Q: What chemical problem does this site on a bacterial AsnC family transcriptional regulator pose?

A: It mixes exposed hydrophobic side chains with acidic and basic ones, so a binder must cover greasy surface while accommodating charges of both signs. Every structure and outcome here comes from computation, not experiment.

Q: These are the starting sequences.

Target: MFNIDETDRKILNRLKVDGRASITTLAGALGLARGTVQSRLTQLIENRAIKRFTVELNSIETDEMVRAVMMIEVRGNTANSVQRALQRMPEITSLHRTCGVWDLVIELETISLYNFDGVLARIRELPGVSNSETCPLLRRIS

Binder, a 63-residue minibinder: HNNYSDQEIMLIIYMAVLRYLRRRRRRLGLGGRSRRRQIRRDRQVRLQVIPLLEQIVEQRRQQ

In silico complex, binder last:
Amino acid sequence: MFNIDETDRKILNRLKVDGRASITTLAGALGLARGTVQSRLTQLIENRAIKRFTVELNSIETDEMVRAVMMIEVRGNTANSVQRALQRMPEITSLHRTCGVWDLVIELETISLYNFDGVLARIRELPGVSNSETCPLLRRIS
Amino acid sequence: HNNYSDQEIMLIIYMAVLRYLRRRRRRLGLGGRSRRRQIRRDRQVRLQVIPLLEQIVEQRRQQ
């Protein structure tokens, strides 16, 4: 059982800004002993409170990718089967259920326009998909 | 600046083609086999347009 207390949150908030902060830096910034920070960080990783460390790239490095948001309406009780099919597609970088007119919202990232068109066709052909709307993402503003 | 990159222009044109074909197909009011056949024909149009768009972007990148 993992519980995130105030000390853990302070460590996590610092790591959100600087994922490469050393144990010494974290300890000094938070007024904690280095052993405490090391133990807490180990527990946060082992308990999967921290999913992974990653990098945020400048948008220029990813300009050749085709990215989009797609809203999907499904018929009847097919949402689970459509969801499972979408989860197998590596081009889908996020998948959410929604409420309202649409049932699912996904983010797509594809290597080319050709790949993008194929992914859209494949999604629209899934049994149970009754409608969709695709919004390509142009230049990131912020 | 409000200039669109070549990639963005390609996406804008692709989406215009996609929306045009979807609207045209809906105006036809087809059902069943005829509708599925039109969906396949519309995709063939898009598959012909895609390499032209990609070629234009590649040519501009080389300049």
């Amino acid at each position: 059982m993992f519980n995130i207390d105030e000390t853990d949150r302070k460590i996590l908030n610092r790591l959100k800004v600087d994922g490469r902060a050393s144990i010494t830096t974290l300890a000094g910034a938070l007024g904690l002993a280095r052993g405490t920070v090391q133990s807490r960080l180990t527990q946060l990783i082992e308990n999967r409170a921290i999913k992974r460390f990653t990098v945020e790239l400048n948008s220029i490095e990813t300009d050749e990718m085709v990215r989009a948001v797609m809203m999907i309406e499904v018929r009847g009780n097919t949402a689970n089967s459509v969801q499972r099919a979408l989860q197998r597609m590596p081009e889908i970088t996020s998948l959410h259920r929604t409420c309202g007119v649409w049932d699912l919202v996904i983010e797509l990232e594809t290597i080319s326009l050709y790949n993008f068109d194929g992914v859209l066709a494949r999604i629209r052909e899934l049994p149970g998909v009754s409608n969709s709307e695709t919004c390509p993402l142009l230049r990131r503003i912020s | 600046h409000n200039n669109y990159s070549d990639q963005e222009i390609m996406l804008i044109i692709y989406m215009a083609v996609l929306r045009y074909l979807r609207r045209r197909r809906r105006r036809l009011g087809l059902g069943g086999r005829s509708r599925r056949r039109q969906i396949r024909r519309d995709r063939q149009v898009r598959l012909q347009v895609i390499p032209l768009l990609e070629q234009i972007v590649e040519q501009r990148r080389q300049q």

Each step makes substitutions in the incumbent, the best binder so far. How do N2L, Y14F and R43H alter recognition of the target?

A: Predicted recognition worsens greatly. In the binder's first helix, F14 still packs against target L113, F116 and D117, but lacks the hydroxyl that hydrogen bonds to D117. In the second helix, H43 loses arginine's salt bridge to that same aspartate. Loop position 2 has little contact either way. Stripping partners from D117 is the likely cost, though no substitution is isolated.

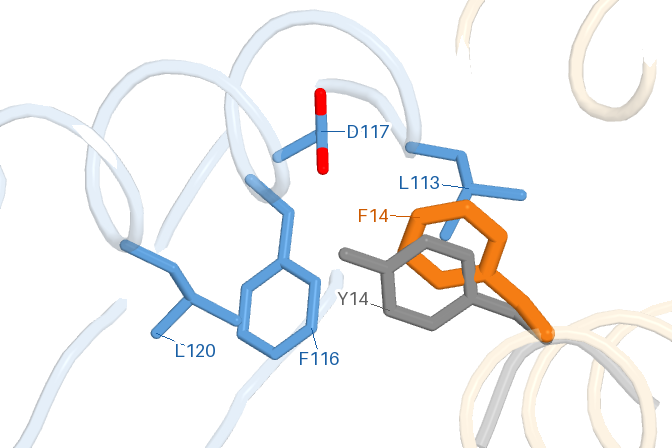
Y14F beside target L113, F116, D117 and L120, with the old side chain gray, the new one orange and target residues blue. In every panel, a dashed line is a polar contact in that particular model; some don't hold up in repeat predictions, and the text doesn't count them.

Q: Do Q7L, L18D and S34A bring about stronger binding than the incumbent's?

A: Yes, stronger binding is predicted, and all three are kept. In the first helix, L7 trades glutamine's hydrogen bonds to the backbone of target E64 and M65 for packing against V66, while still touching E64. Binder L18 only grazes target L120, whereas D18 forms a salt bridge with R124. Position 34 has no steady contact. The new packing and the charge pair could both contribute.

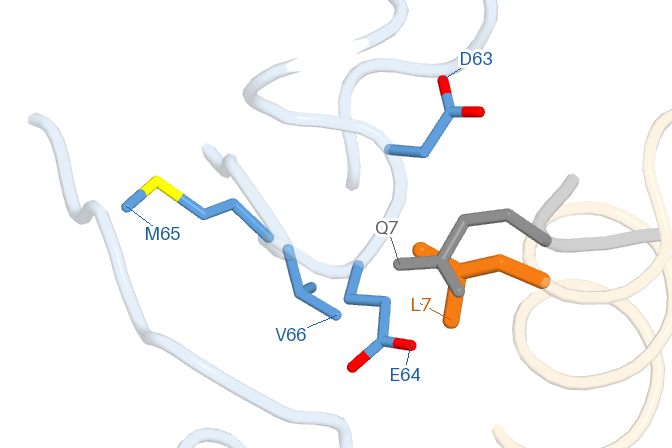
Q7L with target D63, E64, M65 and V66.

Q: Do M10K and L11A improve binding?

A: No, they make predicted binding worse. Binder K10 gains a salt bridge with target E64 but gives up methionine's packing on L113. Binder L11 nestles against target V66, F116, P136 and L138, a patch alanine hardly reaches. The new charge pair apparently cannot repay the lost hydrophobic cover.

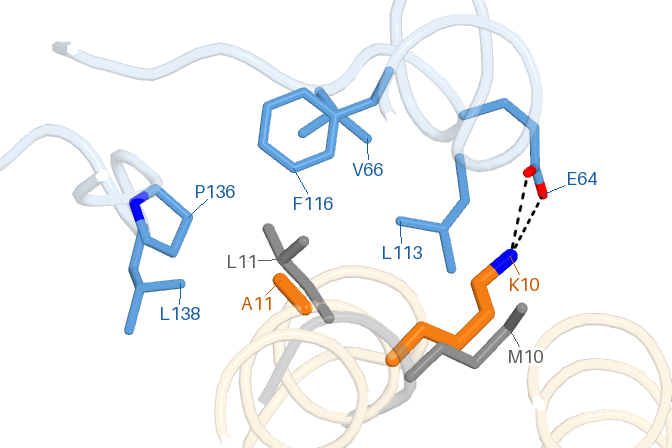
L11A and M10K with target E64, V66, L113, F116, P136 and L138.

Q: What happens to affinity when R22Q is introduced?

A: Predicted affinity rises, and Q22 is carried forward. Binder R22 pairs with target E133 but also sits against the positive R124. Glutamine keeps the packing on R124 without the like charge, while binder R26 takes over the bridge to E133. Relief of repulsion is a plausible explanation.

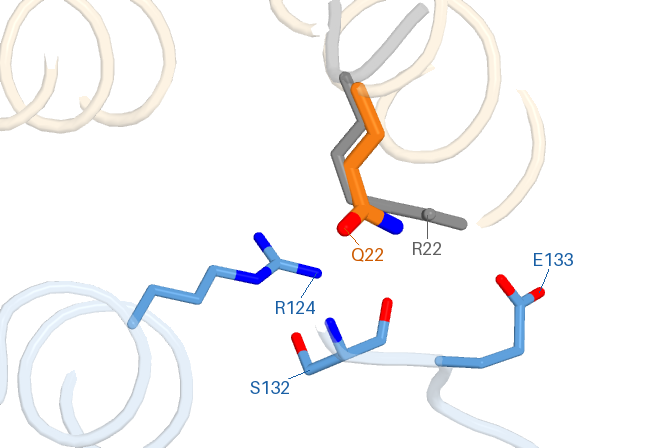
R22Q with target R124, S132 and E133.

Q: How do L7I, Q22R and P51A alter recognition?

A: Predicted recognition is essentially unchanged, so the incumbent stays. Binder I7 packs on target E64 and V66 as leucine does, and A51 loses only a glancing touch on Y114. R22 again puts positive charge near target R124. Any penalty may be offset elsewhere, as binder R61 gains a salt bridge with target E64.

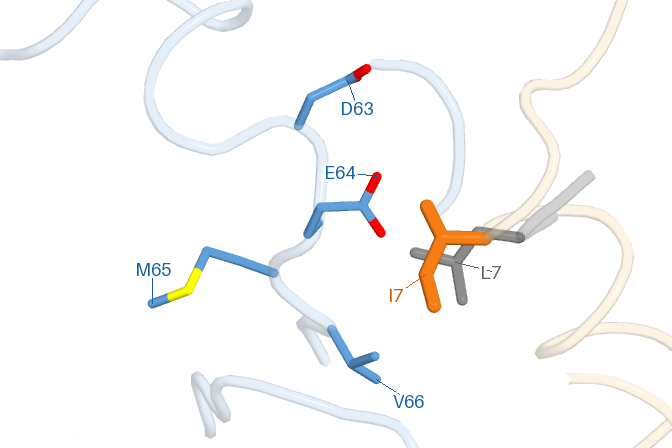
L7I with target D63, E64, M65 and V66.

Q: Do H1S, Q22R and E54N bring about stronger binding?

A: No, modelled binding weakens. Binder positions 1 and 54 lose only marginal contacts with target R139 and Y114, respectively. R22 regains its bridge to target E133 but crowds R124 with like charge, making it the likeliest culprit, though it is not isolated here.

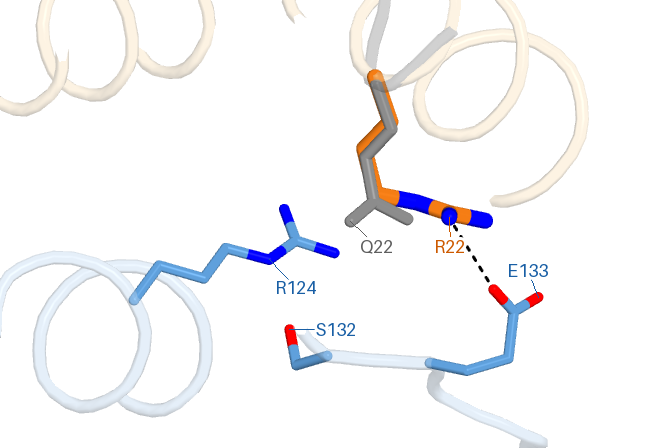
Q22R with target R124, S132 and E133.

Q: Does L11I improve binding?

A: No, it is predicted to be roughly neutral and is not kept. Isoleucine retains the packing on target V66 and L138 and adds P136, while binder L7 slips off V66. The patch seems to accept either shape of this hydrophobic side chain.

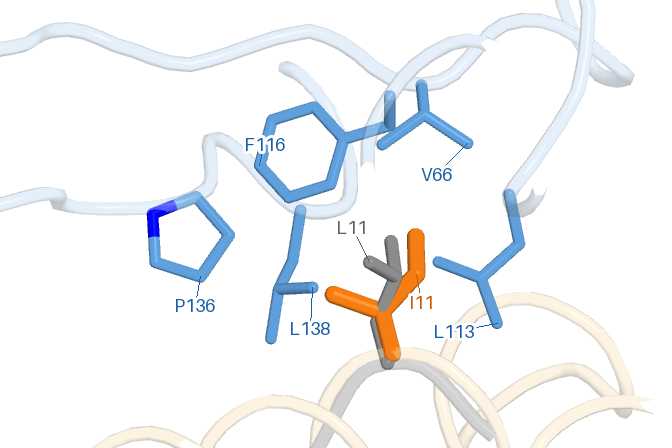
L11I with target V66, L113, F116, P136 and L138.

Q: What happens to affinity with R36Q, R40K and E54K?

A: Predicted affinity holds steady, and the incumbent remains. All three lie in the binder's second helix. K40 preserves arginine's salt bridge with target E125, while positions 36 and 54 only brush the target before and after, so little interface chemistry changes.

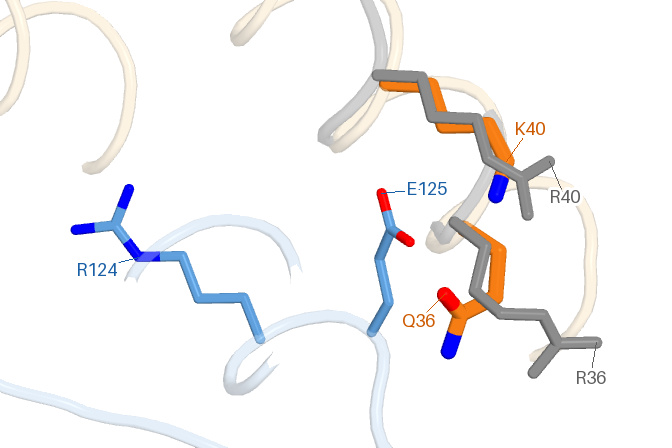
R40K and R36Q with target R124 and E125.

Q: How does R25L alter recognition?

A: Recognition is about the same in the prediction, so R25 stays. Leucine removes a positive charge near target R124 but makes no steady contact itself. Binder R35 also loses its hydrogen bonds to the backbone of target R124 and V129. These effects may cancel, or both may be small.

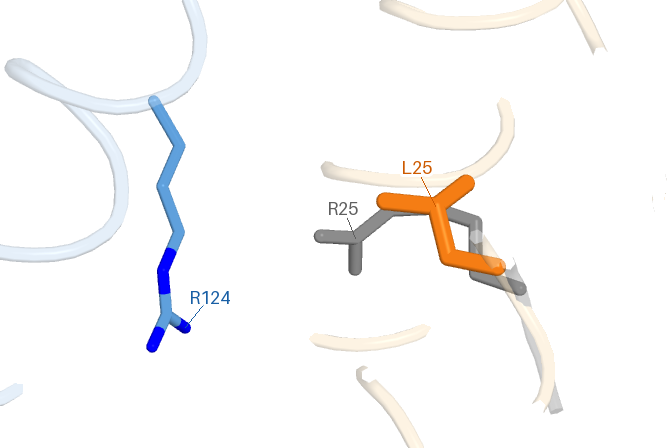
R25L with target R124.

Q: Does D18A bring about stronger binding?

A: No, predicted binding weakens sharply. Alanine loses the salt bridge to target R124 and has no steady contact, while binder Q22 and R35 also let go of that residue. This single substitution suggests that the aspartate anchors this part of the interface.

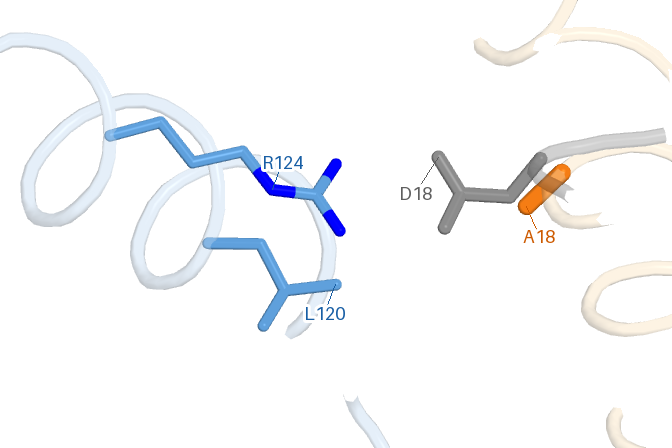
D18A with target L120 and R124.

Q: Do Q22R and R35Q improve binding?

A: No, they make computed binding worse. R22 pairs with target E133 but again brings like charge to R124, and binder R26 loses its bonds to target N131, S132 and E133. Q35 gives up arginine's hydrogen bonds to the target backbone at R124 and V129. Either substitution could be responsible.

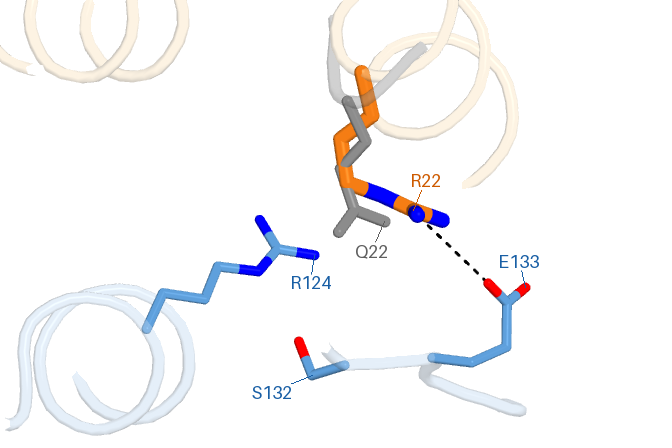
Q22R with target R124, S132 and E133.

Q: What happens to affinity when L47F is introduced?

A: Expected affinity holds steady, so leucine stays. Phenylalanine still packs on target Y114 but leaves D117, which binder I50 now touches. The aromatic ring appears to offer no advantage at this second-helix position.

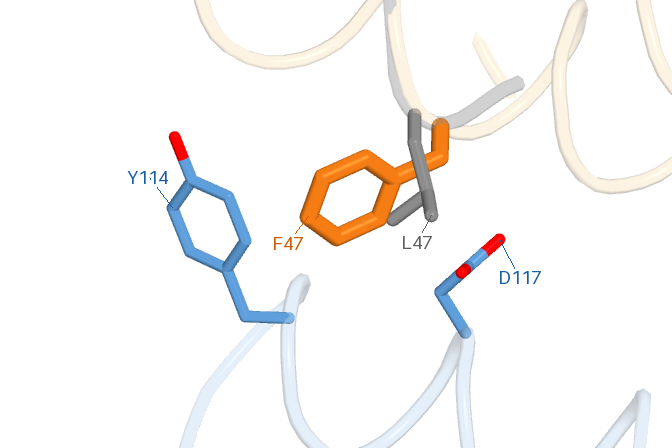
L47F with target Y114 and D117.

Q: How does D18Q alter recognition?

A: Predicted recognition worsens greatly. Glutamine packs against target R124 but cannot form a salt bridge, and binder R35 and I39 lose their contacts there. Since alanine also fares badly, negative charge seems to be what matters, and polarity or contact alone cannot replace it.

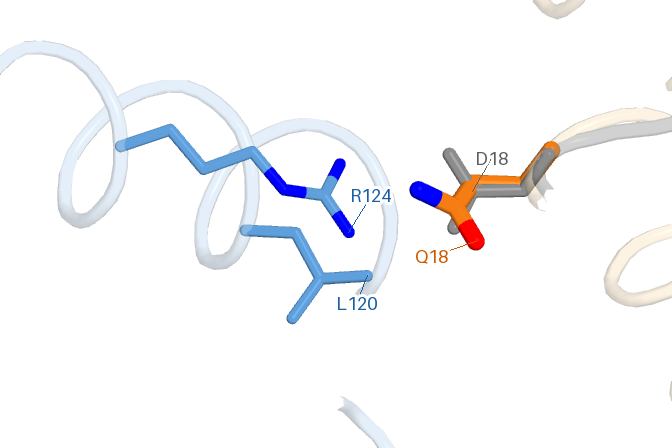
D18Q with target L120 and R124.

Q: Do I39L and P51A bring about stronger binding?

A: Yes, stronger binding is predicted, and both are kept. Binder L39 stays against target R124 but leaves E125, and A51 drops a faint contact with Y114. Nearby, binder I50 gains packing on target D117 as L47 loses it. These contacts do not explain the gain. Leucine and alanine both suit a helix better than the residues they replace, which may help, though P51A brings no net gain alongside L7I and Q22R.

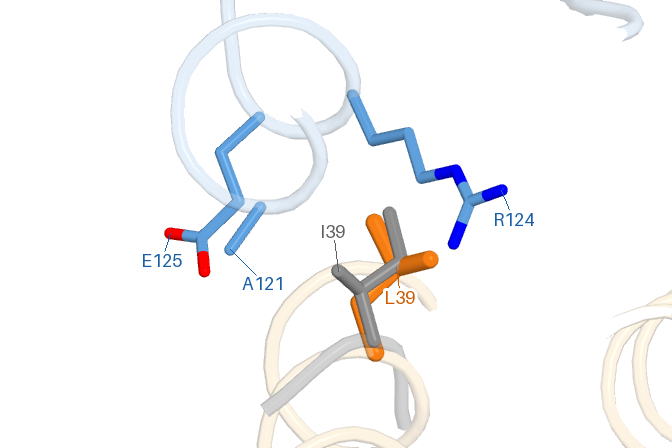
I39L with target A121, R124 and E125.

Q: Does R35K improve binding?

A: No, it is roughly neutral in the prediction, and R35 stays. Lysine hydrogen bonds to the backbone of target S130 instead of R124 and V129. Either long, positive side chain can apparently find a backbone partner here.

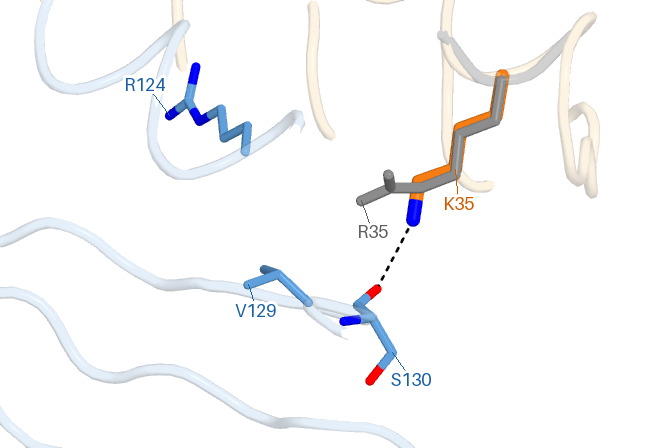
R35K with target R124, V129 and S130.

Q: What happens to affinity when R40Y is introduced?

A: Predicted affinity holds steady, and the incumbent stands. Tyrosine loses both the packing and the salt bridge with target E125 and makes no steady contact, so that charge pair seems dispensable.

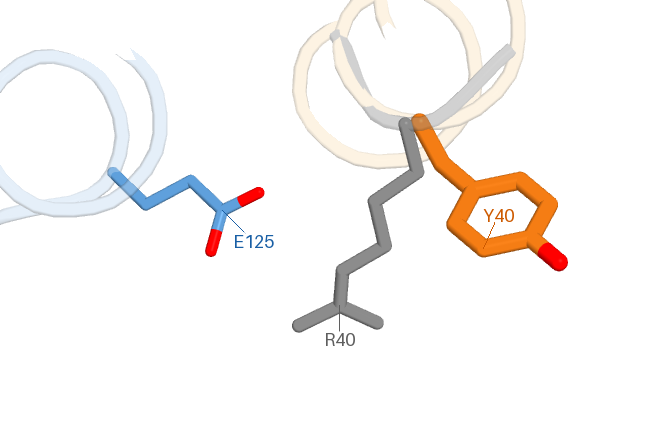
R40Y with target E125.

Q: Which design is best overall?

A: The one carrying Q7L, L18D, R22Q, S34A, I39L and P51A. It is predicted to bind far better than the start, with a confidently modelled interface.

Final binder: HNNYSDLEIMLIIYMAVDRYLQRRRRRLGLGGRARRRQLRRDRQVRLQVIALLEQIVEQRRQQ

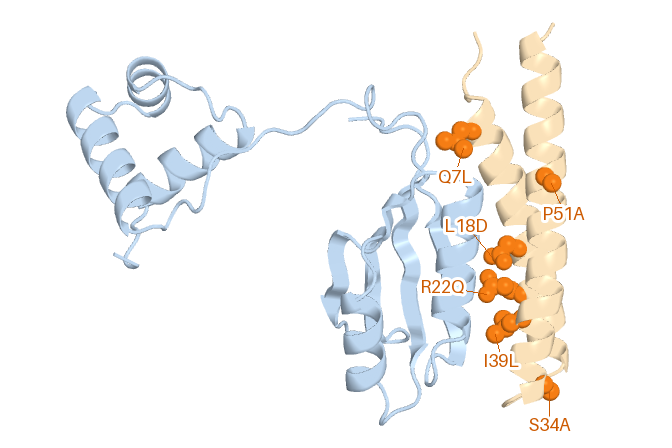
The final complex, with the target pale blue, the binder pale orange and side chains that differ from the start as orange spheres.

Q: What does this target want from a binder?

A: Most clearly, the predictions favor aspartate at binder position 18, opposite target R124; alanine and glutamine are both costly. They also prefer neutral glutamine at nearby position 22 to arginine, despite arginine's ability to pair with target E133.

They favor hydrophobic cover from binder positions 7, 10 and 11 over target V66, L113, F116, P136 and L138, with leucine or isoleucine at 11. They favor keeping binder Y14 and R43 as polar partners for target D117, and the second helix with L39 and A51. Most of that evidence comes from grouped substitutions.

Binder positions 25, 40 and 47 tolerate the replacements tried, and 35 accepts lysine. The changes to avoid are removing the charge at 18, restoring arginine at 22, stripping D117 of its partners and thinning the hydrophobic cover.